# Mutating an antibody Fv against a Halieaceae protein

The surface this antibody covered was a stretch of β-strands edged by loops, where charged and polar side chains lay among hydrophobic ones. It belonged to a putative oligoketide cyclase/lipid transport protein from Halieaceae, possibly a single domain of it. Every structure here was modelled, and every verdict on binding came from a prediction rather than a measurement.

Target: MIEINRSALLPYSARQLFDLVSEISAYPDYIPGCTGAKLLGQWERGVEAELTVSALGVKQSFATRNTVIDGQEIRMELLNGPLQHLVGRWLFKPLSDSACKIELNLIFETTGSLKKIAAKQLVERTSTTVVDALIQQAHKLFGRAS

Starting Fv: VH: QVQLTESGPGLVAPSQSLSITCTVSGFSLTSYNIHWVRQPPGKGLEWLVVIWSDDDKDYNSALKSRLSISKDNSKSQVFLKMNSLQTDDTAMYYCARFYSLDYWGQGTTLTVSS VL: DIELTQSPATLSVTPGDSVSLSCRASQSISFALHWYQQKSHESPRLLIKYASESLSGIPSRFSGSGSGTDFTLSINSVETEDFGMYFCQQSFTLPYTFGGGTKLEIK

Here is the predicted structure of the unmutated complex.
Amino acid sequence: MIEINRSALLPYSARQLFDLVSEISAYPDYIPGCTGAKLLGQWERGVEAELTVSALGVKQSFATRNTVIDGQEIRMELLNGPLQHLVGRWLFKPLSDSACKIELNLIFETTGSLKKIAAKQLVERTSTTVVDALIQQAHKLFGRAS
Amino acid sequence: QVQLTESGPGLVAPSQSLSITCTVSGFSLTSYNIHWVRQPPGKGLEWLVVIWSDDDKDYNSALKSRLSISKDNSKSQVFLKMNSLQTDDTAMYYCARFYSLDYWGQGTTLTVSS
Amino acid sequence: DIELTQSPATLSVTPGDSVSLSCRASQSISFALHWYQQKSHESPRLLIKYASESLSGIPSRFSGSGSGTDFTLSINSVETEDFGMYFCQQSFTLPYTFGGGTKLEIK
Repeated sequence: MIEINRSALLPYSARQLFDLVSEISAYPDYIPGCTGAKLLGQWERGVEAELTVSALGVKQSFATRNTVIDGQEIRMELLNGPLQHLVGRWLFKPLSDSACKIELNLIFETTGSLKKIAAKQLVERTSTTVVDALIQQAHKLFGRAS
Repeated sequence: QVQLTESGPGLVAPSQSLSITCTVSGFSLTSYNIHWVRQPPGKGLEWLVVIWSDDDKDYNSALKSRLSISKDNSKSQVFLKMNSLQTDDTAMYYCARFYSLDYWGQGTTLTVSS
Repeated sequence: DIELTQSPATLSVTPGDSVSLSCRASQSISFALHWYQQKSHESPRLLIKYASESLSGIPSRFSGSGSGTDFTLSINSVETEDFGMYFCQQSFTLPYTFGGGTKLEIK
């Protein structure tokens, strides 16, 4: 089992950061390796989405069921993809009205085939850089002129 | 409405094989993984096996030599077999859905008695 | 295999009391911890998933907390229908494992 844990302290509200992360259609614009994002539908407690990621010459799509606690948490559970299981969460912890600690926790595992080994490496590479991409996008969208 | 239902033989003699079926409704086996869990009378829960949405499989290593699992996505059925039954295989057998085991069947009792 | 240790083994309370049930993992399982209630002659019922996530149809008096190795299920103002067995389960790594359970009983 592989665990990725990342966090950042940002001078933006939990609402701003939650809304940024919730806009999955924008991910290909700023997340390295994300080449596609589409909304597959809604369900009682959130959305189903598909992300397409590419790195190291490998391109894979991941469909997740996302559960939303508005302004606080986004949880992701793999429905379809090249992994046996993937579960993740974003946490948006307010430090003040204008500051937030964001956390990304991912748990995933693959066994067996070469396809699943390549997908594991793709998820590891993409997920280790996604928080940095979010930070840069947040500064771009919410930062004052510099 | 998500539902899982187990069906099995009830009583078997030692050394025979168990075959039980989990029939599901309200979701697709191409999107959700299915697990088998057993509970001996008055005891705790033991995880047995998973069949993943892509038909890949993982087994409890202590039981792997005696277990097999398969599914028919179009019939919404998952099939568990266990060979070489012994009396300590007597338990309630459940199927359950997904990583958090969010829905369980009612279970089917297996008694292994000589 | 990851061992889950639940404590106490038995908890005797009066309806209206608030209680906490403990589950400790032998190694970090991140947030991949789930709580179940099992009443006599019934299948387990999921109460809390992923340490703290509430579920539709589960009374709000049930809540969960923790991450890593230490997890807690809290029941605020126990009701008579809450008596039974409570299990934790980890989905961090295979084989999935369950705690030995805590029996919640009337005092």

Numbering ran sequentially along each chain, and residues labelled neither heavy nor light belong to the target. At the start, light F31 rested on a patch including V87 and I107, while the heavy chain reached R65, E77, Q84, H85 and K116.

## Heavy Y99P

Relative to the starting design, heavy Y99P made the predicted interaction weaker. This CDR-H3 tyrosine had packed against H85 and hydrogen-bonded to the backbones of L78 and Q84. Proline can donate no hydrogen bond and constrains a loop, but the mutant's placement was too uncertain to establish a cause.

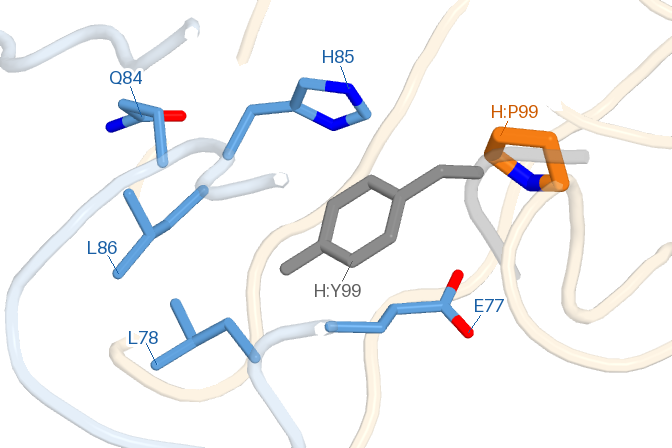
Heavy Y99P near target L78, Q84 and H85, with the old side chain gray, the new one orange and target residues blue. These views use one predicted model apiece and draw its polar contacts as dashes; the description keeps to bonds found in a majority of the models.

## Heavy Y32I

Heavy Y32I likely left the binder neither tighter nor looser. In CDR-H1, the tyrosine had hydrogen-bonded to R65 and leaned on it and L79, whereas isoleucine found no lasting partner. The antibody shifted, and new contacts from light Y50 to H85 and I107 may have compensated. The starting design stayed.

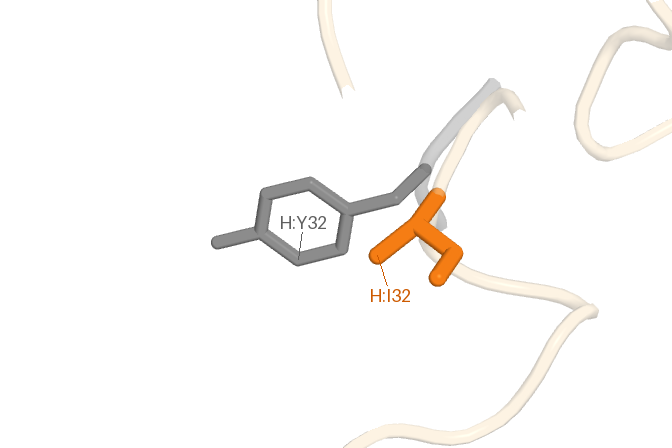
Heavy Y32I, with the old binder laid onto the new pose.

## Light L94K

When light L94K was introduced, the modelled complex was tighter. The CDR-L3 leucine had made no consistent contact, but lysine formed a salt bridge with E109 and a hydrogen bond to Q84. A long, positive side chain apparently suited this polar, acidic spot. This became the best design so far.

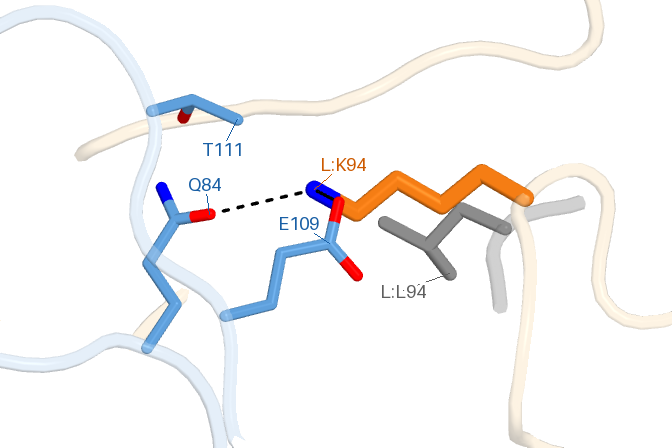
Light L94K beside target Q84, E109 and T111.

## Heavy D56E

Heavy D56E strengthened the predicted interaction and was carried forward. The CDR-H2 aspartate had engaged Q84 and formed a salt bridge with K116. Glutamate, one carbon longer, instead lay against T111 and hydrogen-bonded to it, so reach may have mattered more than that charge pair.

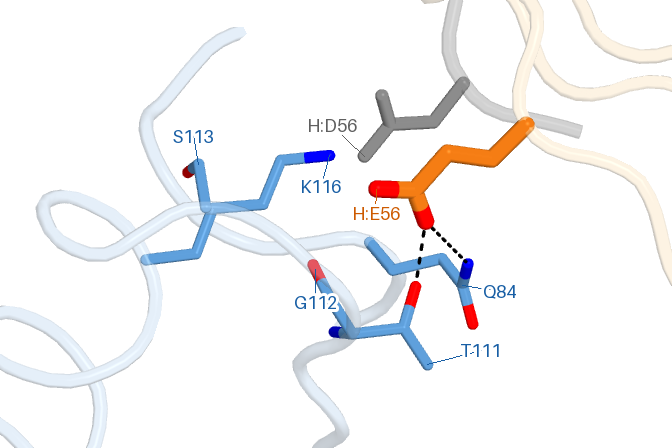
Heavy D56E with target Q84, T111 and K116.

## Heavy W52Y + heavy F98K

Heavy W52Y + heavy F98K likely made a tighter binder, and both were kept. In CDR-H2, tyrosine packed on Q84 as tryptophan had. In CDR-H3, a phenylalanine pressed against acidic E77 gave way to a lysine that formed a salt bridge with it. That pairing was a plausible explanation, though neither mutation was tested alone.

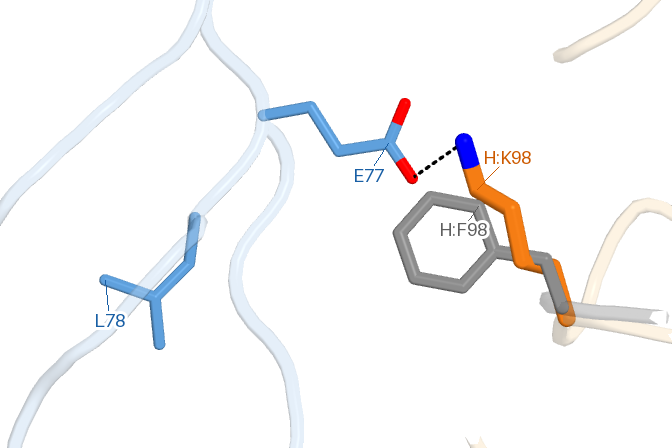
Heavy F98K beside target E77 and L78.

## Light F92G

With light F92G, the modelled complex was weaker than for the best design so far. This CDR-L3 phenylalanine had covered M1, E3 and I107, and its backbone had hydrogen-bonded to that of M1. Glycine only grazed the target, suggesting that the ring's bulk was needed here.

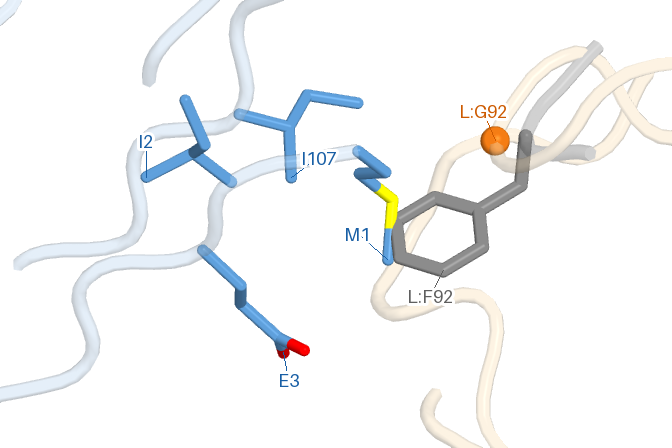
Light F92G with target M1, E3 and I107.

## Heavy Y99I

Heavy Y99I weakened the predicted interaction and was dropped. The tyrosine by now packed on both M1 and H85, and isoleucine retained only H85. A branched, wholly nonpolar side chain may have been a poor match for the polar surroundings.

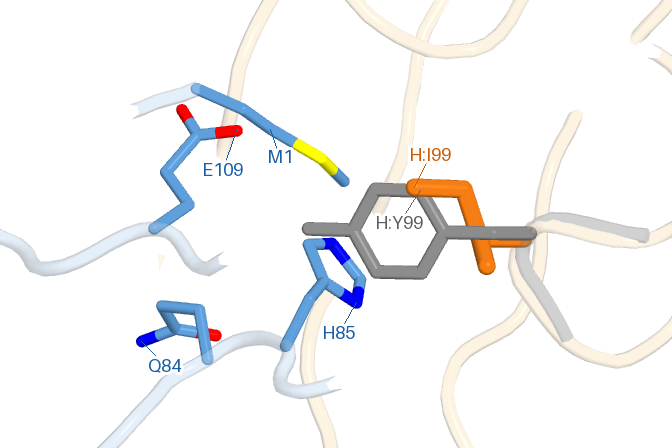
Heavy Y99I among target M1, Q84, H85 and E109.

## Heavy E56L

Heavy E56L likely made binding neither tighter nor looser, so glutamate stayed. In the current model it only brushed Q84 and G112, and leucine was similarly peripheral. The negative charge therefore seemed dispensable.

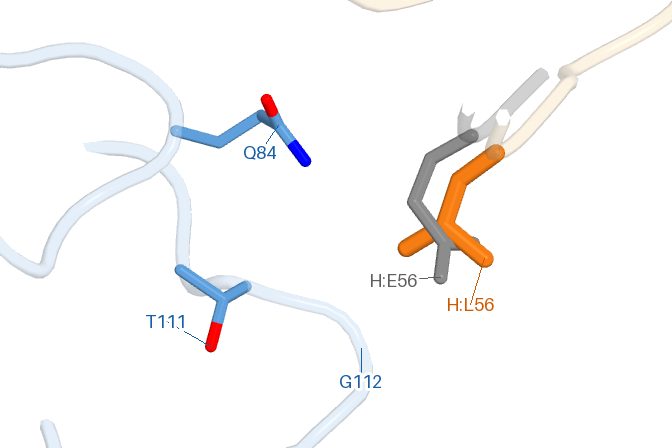
Heavy E56L near target Q84, T111 and G112.

## Heavy Y99N

When heavy Y99N was introduced, the modelled complex was about as tight as before, and tyrosine remained. Asparagine gave up the packing on M1 and H85, merely skimming H85 and E109. Lost packing alone thus could not explain the isoleucine result, and polarity or shape may have counted.

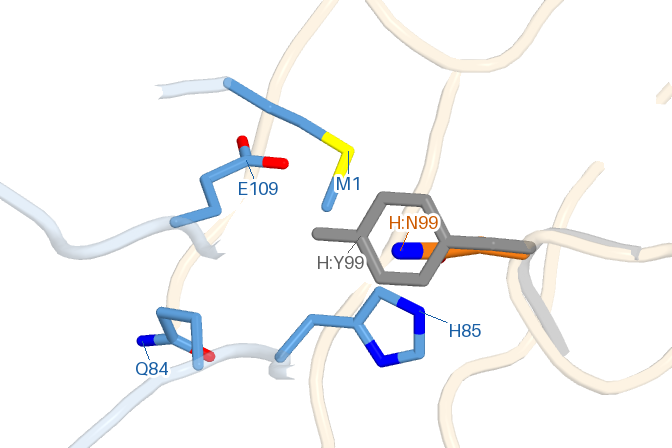
Heavy Y99N among target M1, Q84, H85 and E109.

## Heavy Y99H

Heavy Y99H left the predicted interaction neither stronger nor weaker, and was not adopted. Histidine, another polar ring, preserved the packing on M1 and H85 and added a hydrogen bond to E109. The extra bond brought no evident advantage.

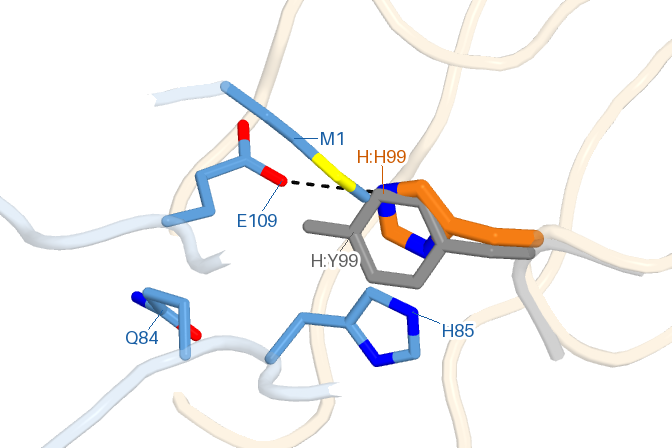
Heavy Y99H with target M1, H85 and E109.

## Heavy N33E + heavy D54N

Heavy N33E + heavy D54N likely tightened binding, giving a new best design so far. Position 33, in CDR-H1, had no stable target contact before or after. In CDR-H2, asparagine kept the aspartate's hydrogen bond to Q84 without its charge. Heavy Y99 gained a hydrogen bond to E109, but the contacts did not reveal which mutation helped.

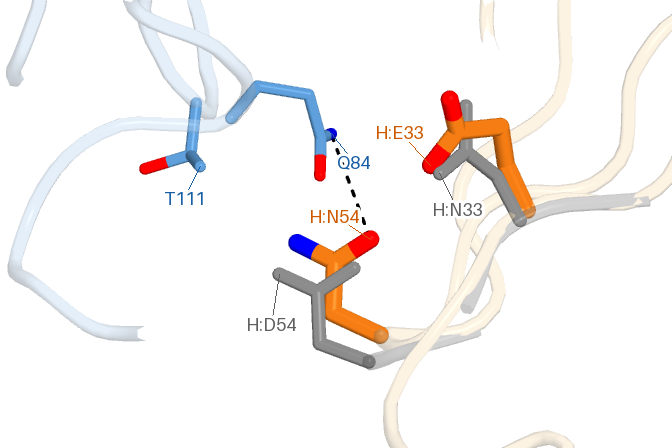
Heavy N33E + heavy D54N with target Q84 and T111.

## Light S52D

With light S52D, the modelled complex was essentially no different in strength, so serine stayed. This CDR-L2 residue traded a hydrogen bond to R75 for salt bridges with R75 and R89. Meanwhile light Y50 lost its backbone hydrogen bond to R75 and light F31 its packing on G88, perhaps cancelling the gain.

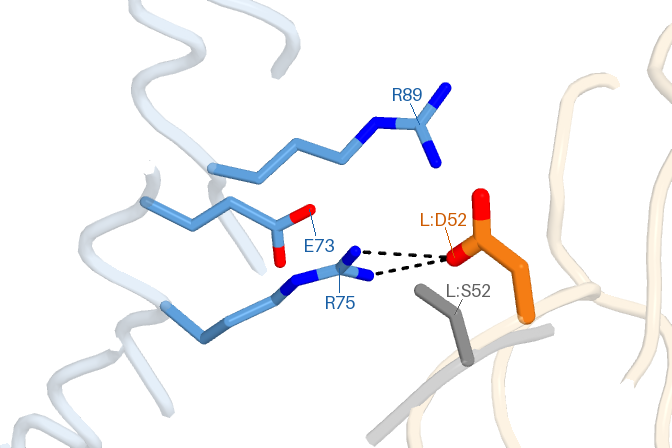
Light S52D near target E73, R75 and R89.

## Light K49S

Light K49S made the predicted interaction neither stronger nor weaker, and lysine was retained. The mutation removed a framework salt bridge to E77, leaving a serine in only glancing contact with R75. Possibly heavy K98 already satisfied that glutamate.

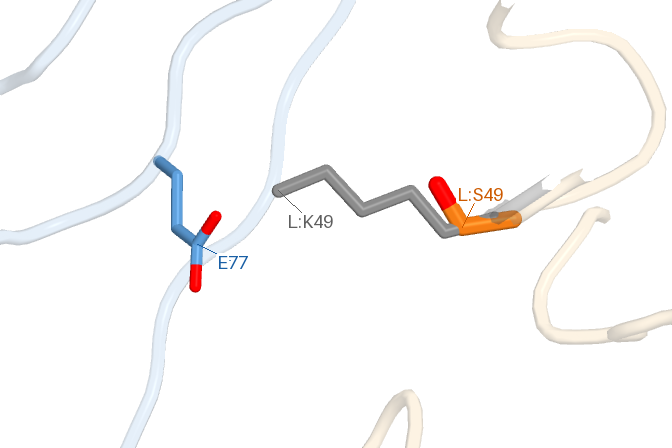
Light K49S beside target E77.

## Light F92Y

Light F92Y likely left the binder about as tight, and phenylalanine stayed. Tyrosine kept the backbone hydrogen bond to M1 and the packing on M1 and E3, though not on I107. Set beside glycine, this suggested that either aromatic ring would serve.

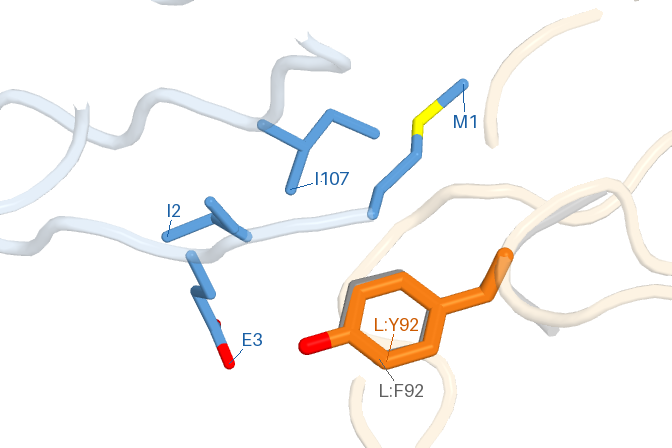
Light F92Y with target M1, E3 and I107.

## Heavy N54D + heavy K98Y

When heavy N54D + heavy K98Y was introduced, the modelled complex was far weaker, and both were discarded. Tyrosine at 98 lost the salt bridge to E77, and aspartate at 54 lost the hydrogen bond to Q84. Heavy Y52 and heavy E56 also let go of Q84. Either mutation, or both, could have been responsible.

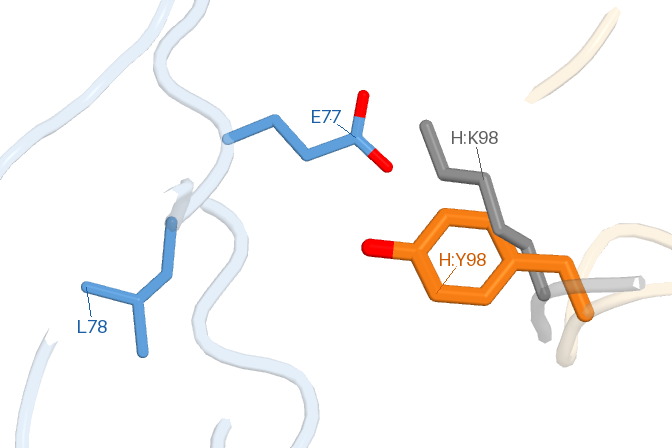
Heavy K98Y beside target E77 and L78.

## The resulting design

The best design overall carried light L94K with heavy N33E + W52Y + D54N + D56E + F98K. It was predicted to bind far better than the start, through a confidently modelled interface.

Final Fv: VH: QVQLTESGPGLVAPSQSLSITCTVSGFSLTSYEIHWVRQPPGKGLEWLVVIYSNDEKDYNSALKSRLSISKDNSKSQVFLKMNSLQTDDTAMYYCARKYSLDYWGQGTTLTVSS VL: DIELTQSPATLSVTPGDSVSLSCRASQSISFALHWYQQKSHESPRLLIKYASESLSGIPSRFSGSGSGTDFTLSINSVETEDFGMYFCQQSFTKPYTFGGGTKLEIK

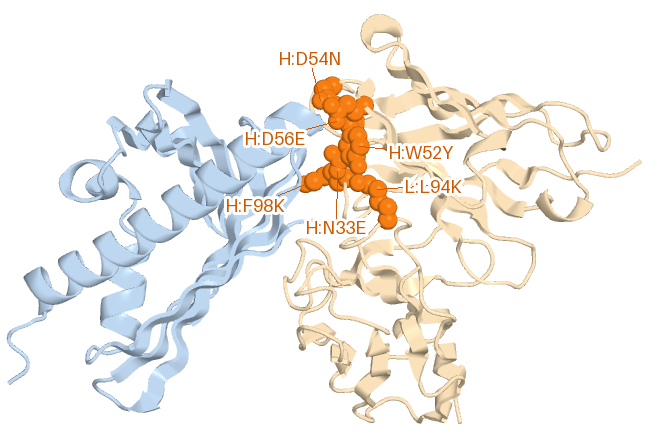
The whole final complex, with the target pale blue, the binder pale orange and the side chains that differ from the start as orange spheres.

## What this target wanted

The predictions favored lysines facing the target's glutamates: light K94 at E109 and, on evidence from paired mutations only, heavy K98 at E77. They favored an aromatic ring at light 92, over M1 and E3, and tyrosine, histidine or asparagine at heavy 99, beside H85.

Around Q84, the favored design used heavy Y52 for packing and heavy N54 and E56 for hydrogen bonds, although leucine did about as well at 56. Light F31 and Y50 covered V87 and I107, but were never mutated, so their importance remained untested.

Salt bridges did not always pay: adding them at light 52 or removing one at light 49 changed predicted binding little. The choices to avoid, by these predictions, were glycine at light 92, proline or isoleucine at heavy 99, and aspartate at heavy 54 combined with tyrosine at heavy 98.